Client: A tryptophan sits on a helix in this site on nucleoside-diphosphate kinase from Alphaproteobacteria. How does my 90-residue minibinder meet it?

Target: MSRAFVREDDGSRPEAPPDIPVSAAPNLVTPRGLRLIEAEIARLDAAIDAADPEGEEAARLRRDLRYWNLRHATARLTHPKPEDPAAQFGSRVTYETEEGERRTVTITGEDEADPARGLLAYTAPVARALIGAEAGSSVTLTLGARQVELEIVAVETPPNDAPDA

Starting binder: GPMTEEEKRTLIEFLRELVAAEGDPNAVRAAAAYLNNFYGAIEDPEEAERFAEIQAAVAFGDPEKSPEEVARDMIAPLRERLRELEEEMR

Consultant: That is target W68, which, along with D64, hydrogen-bonds to Y34 on the binder's second helix. Binder helix 1 lies against target P18, I20 and P21, while helix 3 reaches a hydrophobic patch around target V148. Every structure and every effect on binding here comes from computation, not experiment.

Client: Call the best design so far the template. Is A59G+V70A likely to harm binding?

Consultant: Yes, it is predicted to be very harmful. Binder A59, on helix 3, hydrogen-bonds through its backbone to target R103, and V70, on helix 4, rests against target A116. The mutant cannot be placed reliably, so lost packing and a floppier helix are only possible explanations.

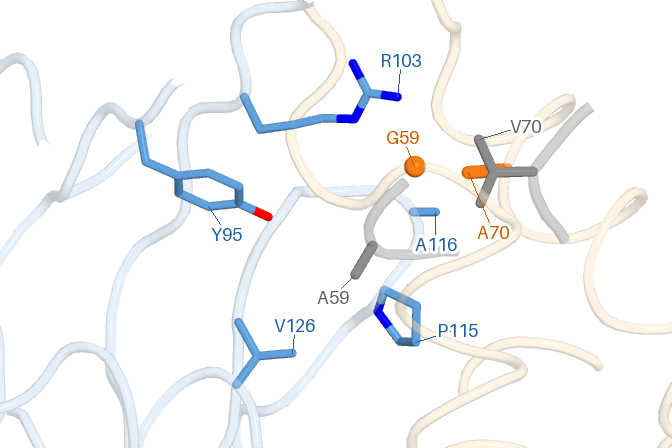
A59G+V70A near target R103 and A116, with old side chains gray, new ones orange and target residues blue. Here and below, any dashes link polar atoms that lie close in one sampled model; only those that persist from model to model count as bonds in the text.

Client: Would you expect R29A+D62I to loosen the binder's hold?

Consultant: Yes, the modelled hold loosens greatly. Binder R29, on helix 2, only grazes target D111, A113 and D114, and loop residue D62 grazes target R103. Both mutations may remove charge attraction, but no dependable bound structure emerges to confirm that.

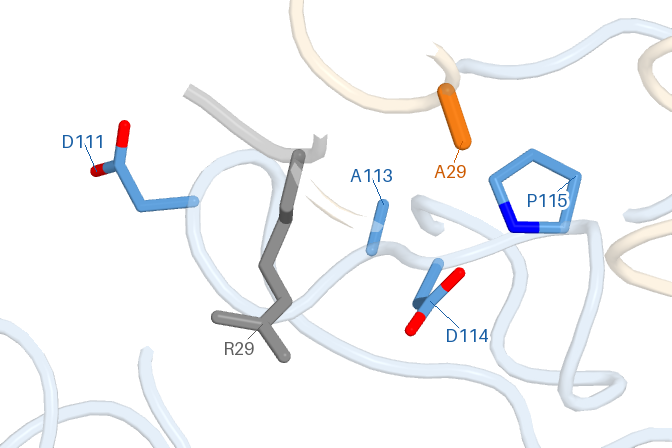
R29A, overlaid on the template's pose, near target D111, A113 and D114.

Client: Does A30I+F60L compromise binding relative to the template?

Consultant: No, it is a predicted improvement and becomes the template. On helix 2, I30 reaches target W68, where alanine has no lasting contact. On helix 3, L60 keeps target V148 and L150 but gives up T97 and L141. Covering the tryptophan may outweigh that loss, though neither mutation is tested alone.

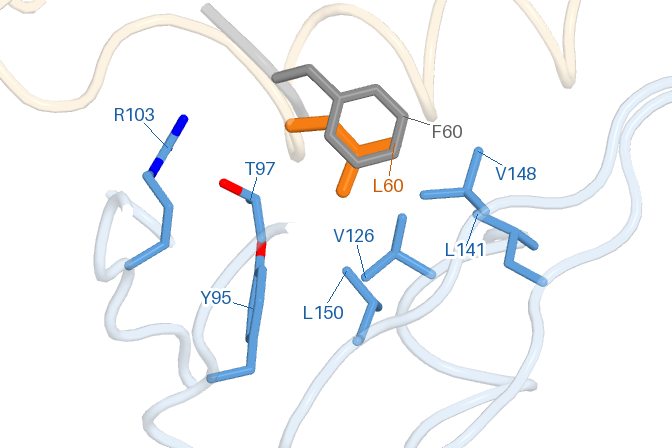
F60L among target T97, L141, V148 and L150.

Client: Does I30S+G40Y make the association less stable?

Consultant: Yes, the computed association is far less stable. Serine gives up the packing against target W68. Binder G40, on helix 2, shares a backbone hydrogen bond with target A24, which tyrosine trades for a glancing touch on target T123.

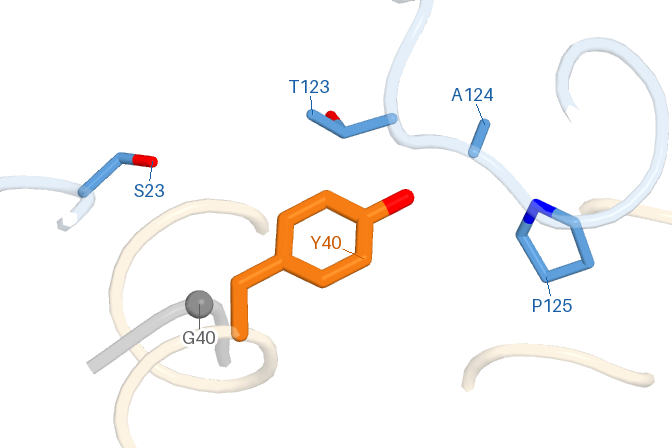
G40Y near target S23 and T123.

Client: Is Y34H+P63Y likely to be harmful?

Consultant: Yes, harm is predicted. Histidine still touches target I20 and Y67 but loses the hydrogen bonds to D64 and W68, perhaps for lack of reach. Binder loop position 63 lies against target E101 and R103 with either side chain.

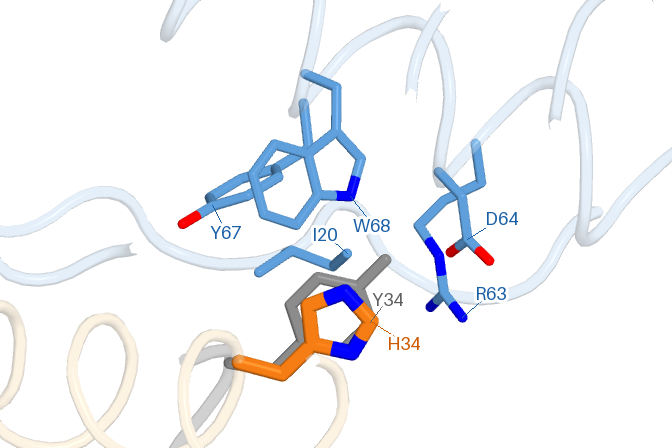
Y34H among target I20, D64, Y67 and W68.

Client: Would Y34F+A59F loosen the hold?

Consultant: Yes, it is expected to loosen. Lacking the hydroxyl, binder F34 makes no persistent contact. F59 reaches target V105, P115 and G118 but leaves V126 and loses its backbone bond to R103. Either mutation could be responsible.

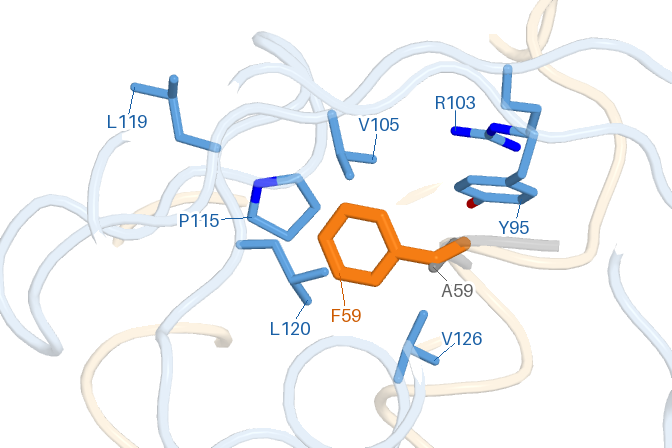
A59F among target R103, V105, P115 and V126.

Client: Does P25E+Q55A compromise binding?

Consultant: Yes, severely, according to the prediction. On helix 3, alanine loses glutamine's packing against target A124 and P125. On helix 2, P25 only brushes target R117, and glutamate finds no stable partner despite its complementary charge.

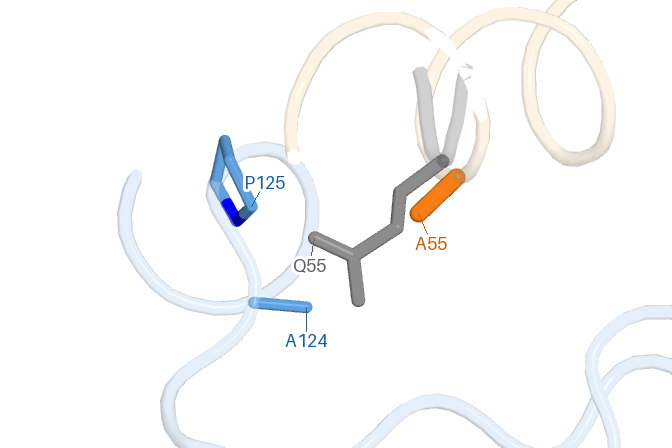
Q55A beside target A124 and P125.

Client: Does N37I+G40L destabilize the association?

Consultant: Yes, the modelled complex is much less stable. Binder N37, on helix 2, hydrogen-bonds to target Y67 and the S23 backbone, whereas isoleucine can only pack, against target P21 and Y67. L40 meets target T123 but loses the backbone bond to A24. Hydrophobic contact seems a poor substitute for these bonds.

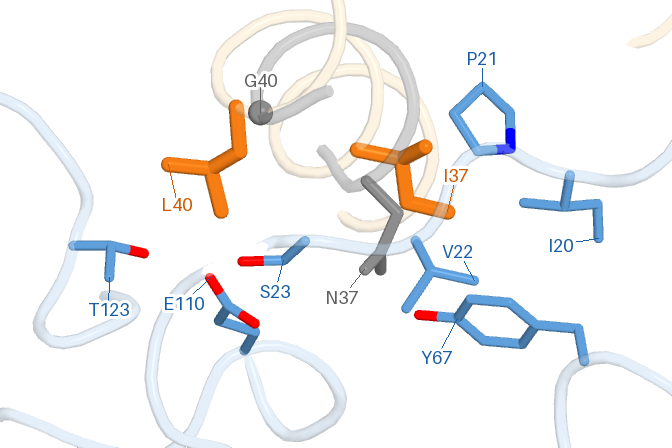
N37I+G40L near target P21, S23, Y67 and T123.

Client: Is Y34L+A59T likely to hurt binding?

Consultant: No, it is predicted to be neutral, so the template stays. Leucine drops tyrosine's hydrogen bonds but still packs against target I20, Y67 and W68. Binder H34 and F34 both lose that tryptophan, suggesting that touching it matters. T59 retains target L120, V126 and the backbone bond to R103.

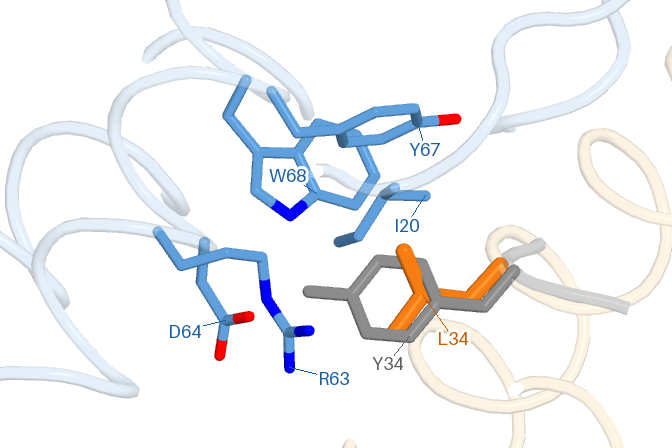
Y34L among target I20, Y67 and W68.

Client: Would you expect A56V+P67D to weaken the hold?

Consultant: Yes, the predicted hold weakens sharply. On helix 3, valine adds target V126 and L141 to alanine's contact with L143. On helix 4, however, aspartate gives up proline's packing against target A116 and R117. Binder I30 also leaves target W68, so the whole binder may shift.

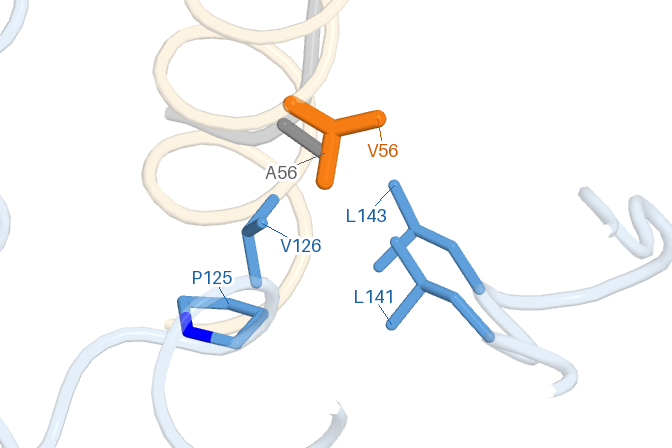
A56V among target V126, L141 and L143.

Client: Does N26D+G40D compromise binding?

Consultant: No, computed binding improves, and this becomes the template. The direct contacts don't explain it: position 26, on helix 2, has no regular partner before or after, and D40 sits near the similarly charged target E110. Elsewhere, binder I30 gains target E40, and binder N37 moves its backbone partner from target S23 to P21.

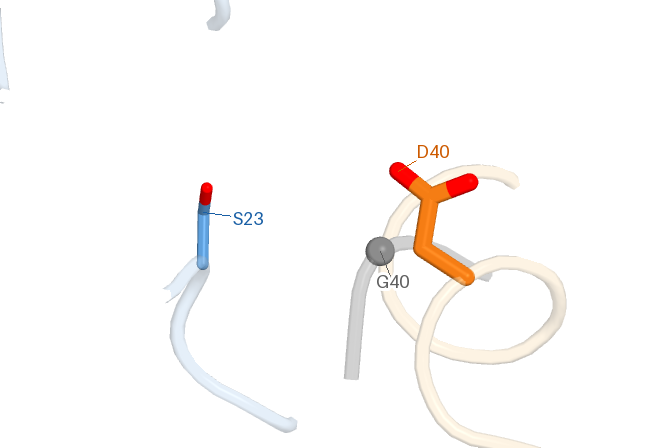
G40D beside target S23.

Client: Does A32Y make the association less stable?

Consultant: No, it is modelled as more stable, and the mutation joins the template. Alanine at this helix 2 position makes no sustained contact, while tyrosine reaches target P115, plausibly because aromatic rings sit well against proline. Binder M74 also gains target P115, and binder R29 gains target L36.

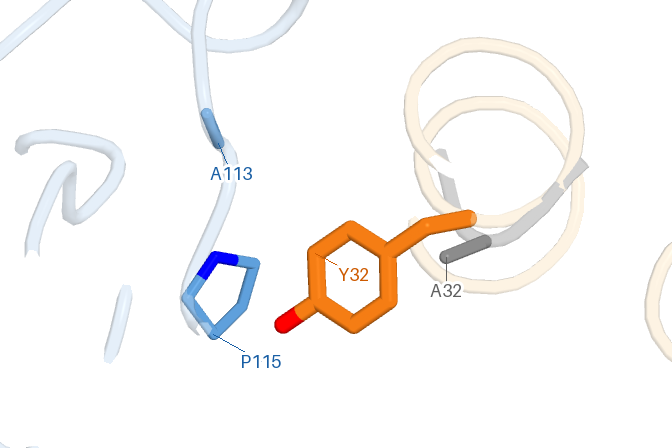
A32Y beside target A113 and P115.

Client: Is R29K+L60Y likely to be harmful?

Consultant: Yes, the predicted harm is large. Arginine packs against target L36 and hydrogen-bonds to the D111 backbone, while lysine keeps the charge but meets only target D114. Y60 broadens its contacts and bonds to target E99, so extra contacts alone do not rescue the pair.

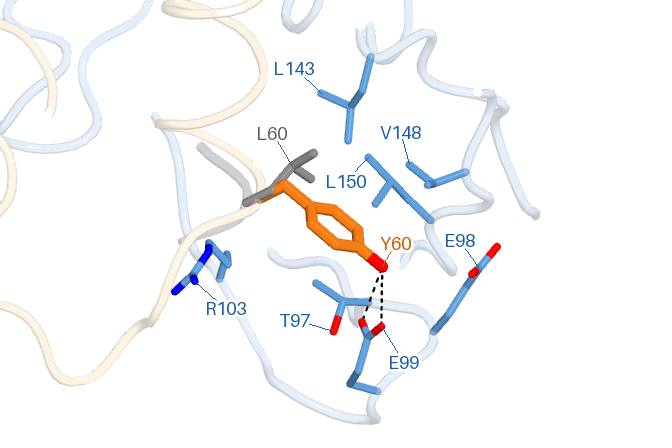
L60Y among target T97, E99, L143, V148 and L150.

Client: Would N37S loosen the hold?

Consultant: No, the expected hold is about the same, and the template keeps asparagine. Serine hydrogen-bonds to the target backbone at P21 and S23, and rests against target Y67 instead of bonding to it. Another small polar side chain apparently serves as well.

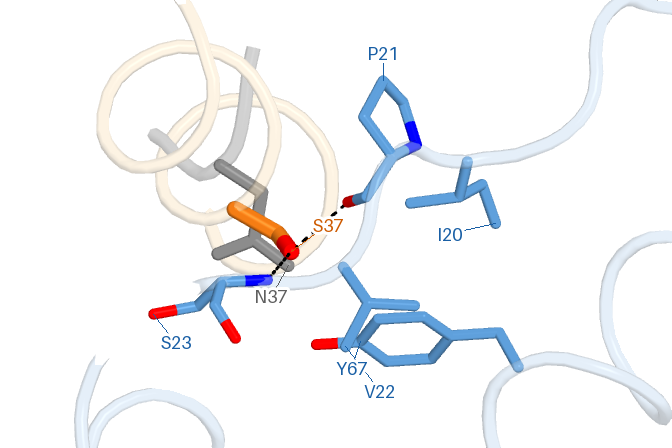
N37S near target P21, S23 and Y67.

Client: Does F14M+N37K compromise binding?

Consultant: Yes, modelled binding suffers badly. On helix 1, methionine keeps phenylalanine's contacts with target I20 and P21. Lysine forms salt bridges with target E110 and D111, but loses the hydrogen bonds to P21 and Y67 and approaches the target's positive R71. That trade may be the cost.

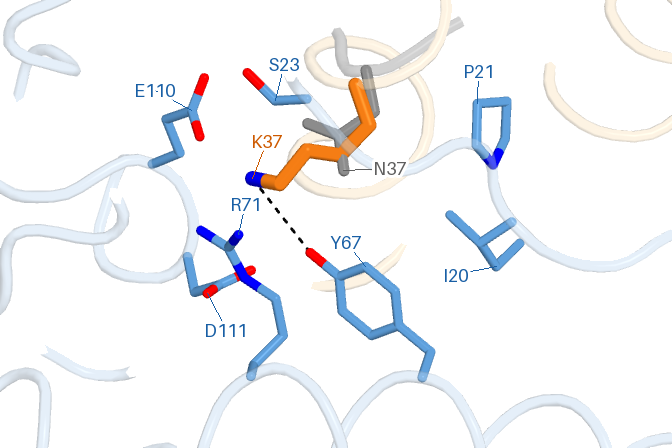
N37K among target Y67, R71, E110 and D111.

Client: Does F38N+P63E destabilize the association?

Consultant: Yes, predicted stability falls steeply. Binder F38, on helix 2, skims target P21, and P63 lies against target E101 and R103. Glutamate might repel target E101 or relax the binder's loop, but the mutant's placement is too uncertain to tell.

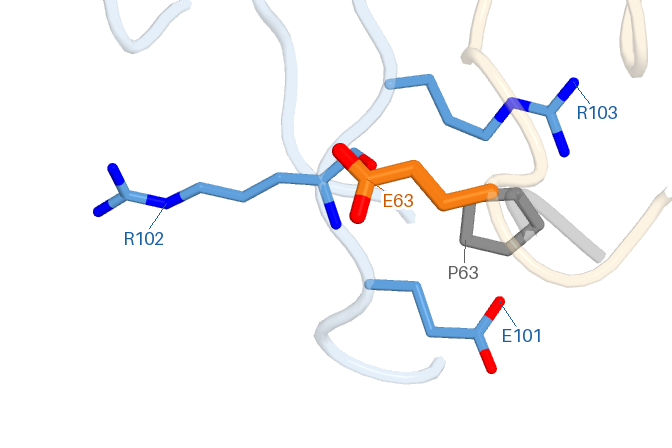
P63E, overlaid on the template's pose, near target E101 and R103.

Client: Which design ranks highest overall?

Consultant: The one carrying N26D+A30I+A32Y+G40D+F60L. It is predicted to bind far better than the start, with a confidently modelled interface.

Its sequence: GPMTEEEKRTLIEFLRELVAAEGDPDAVRIAYAYLNNFYDAIEDPEEAERFAEIQAAVALGDPEKSPEEVARDMIAPLRERLRELEEEMR

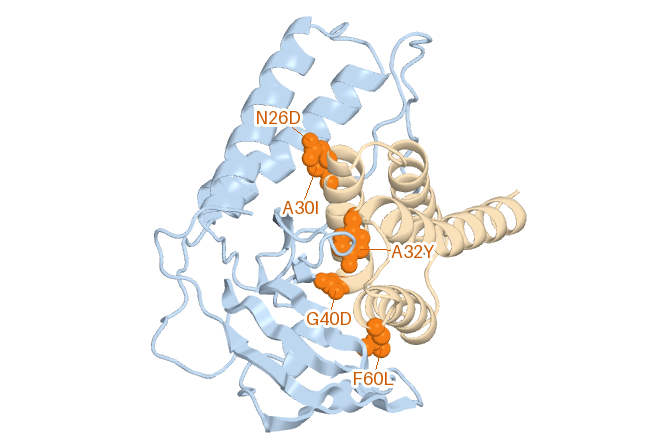
The final complex, with the target pale blue, the binder pale orange and side chains that differ from the start as orange spheres.

Client: What does this target want from a binder?

Consultant: The predictions favor a helix 2 that covers target W68 with hydrophobic I30 and with Y34, where leucine also appears tolerated. They favor tyrosine at binder 32 against target P115, the only gain traced to a single mutation, and a small hydrogen-bonding residue, asparagine or serine, at binder 37.

With less certainty, because the mutations come in pairs, they favor keeping binder R29 and Q55, alanine or threonine at 59, leucine at 60, prolines at 63 and 67, and valine at 70. Designs fare worse with histidine or phenylalanine at 34, isoleucine or lysine at 37, or tyrosine or leucine at 40, although aspartate is accepted there. Above all, the predictions discourage adding contacts at the expense of the packing on target W68 or the hydrogen bonds to the target loop around P21.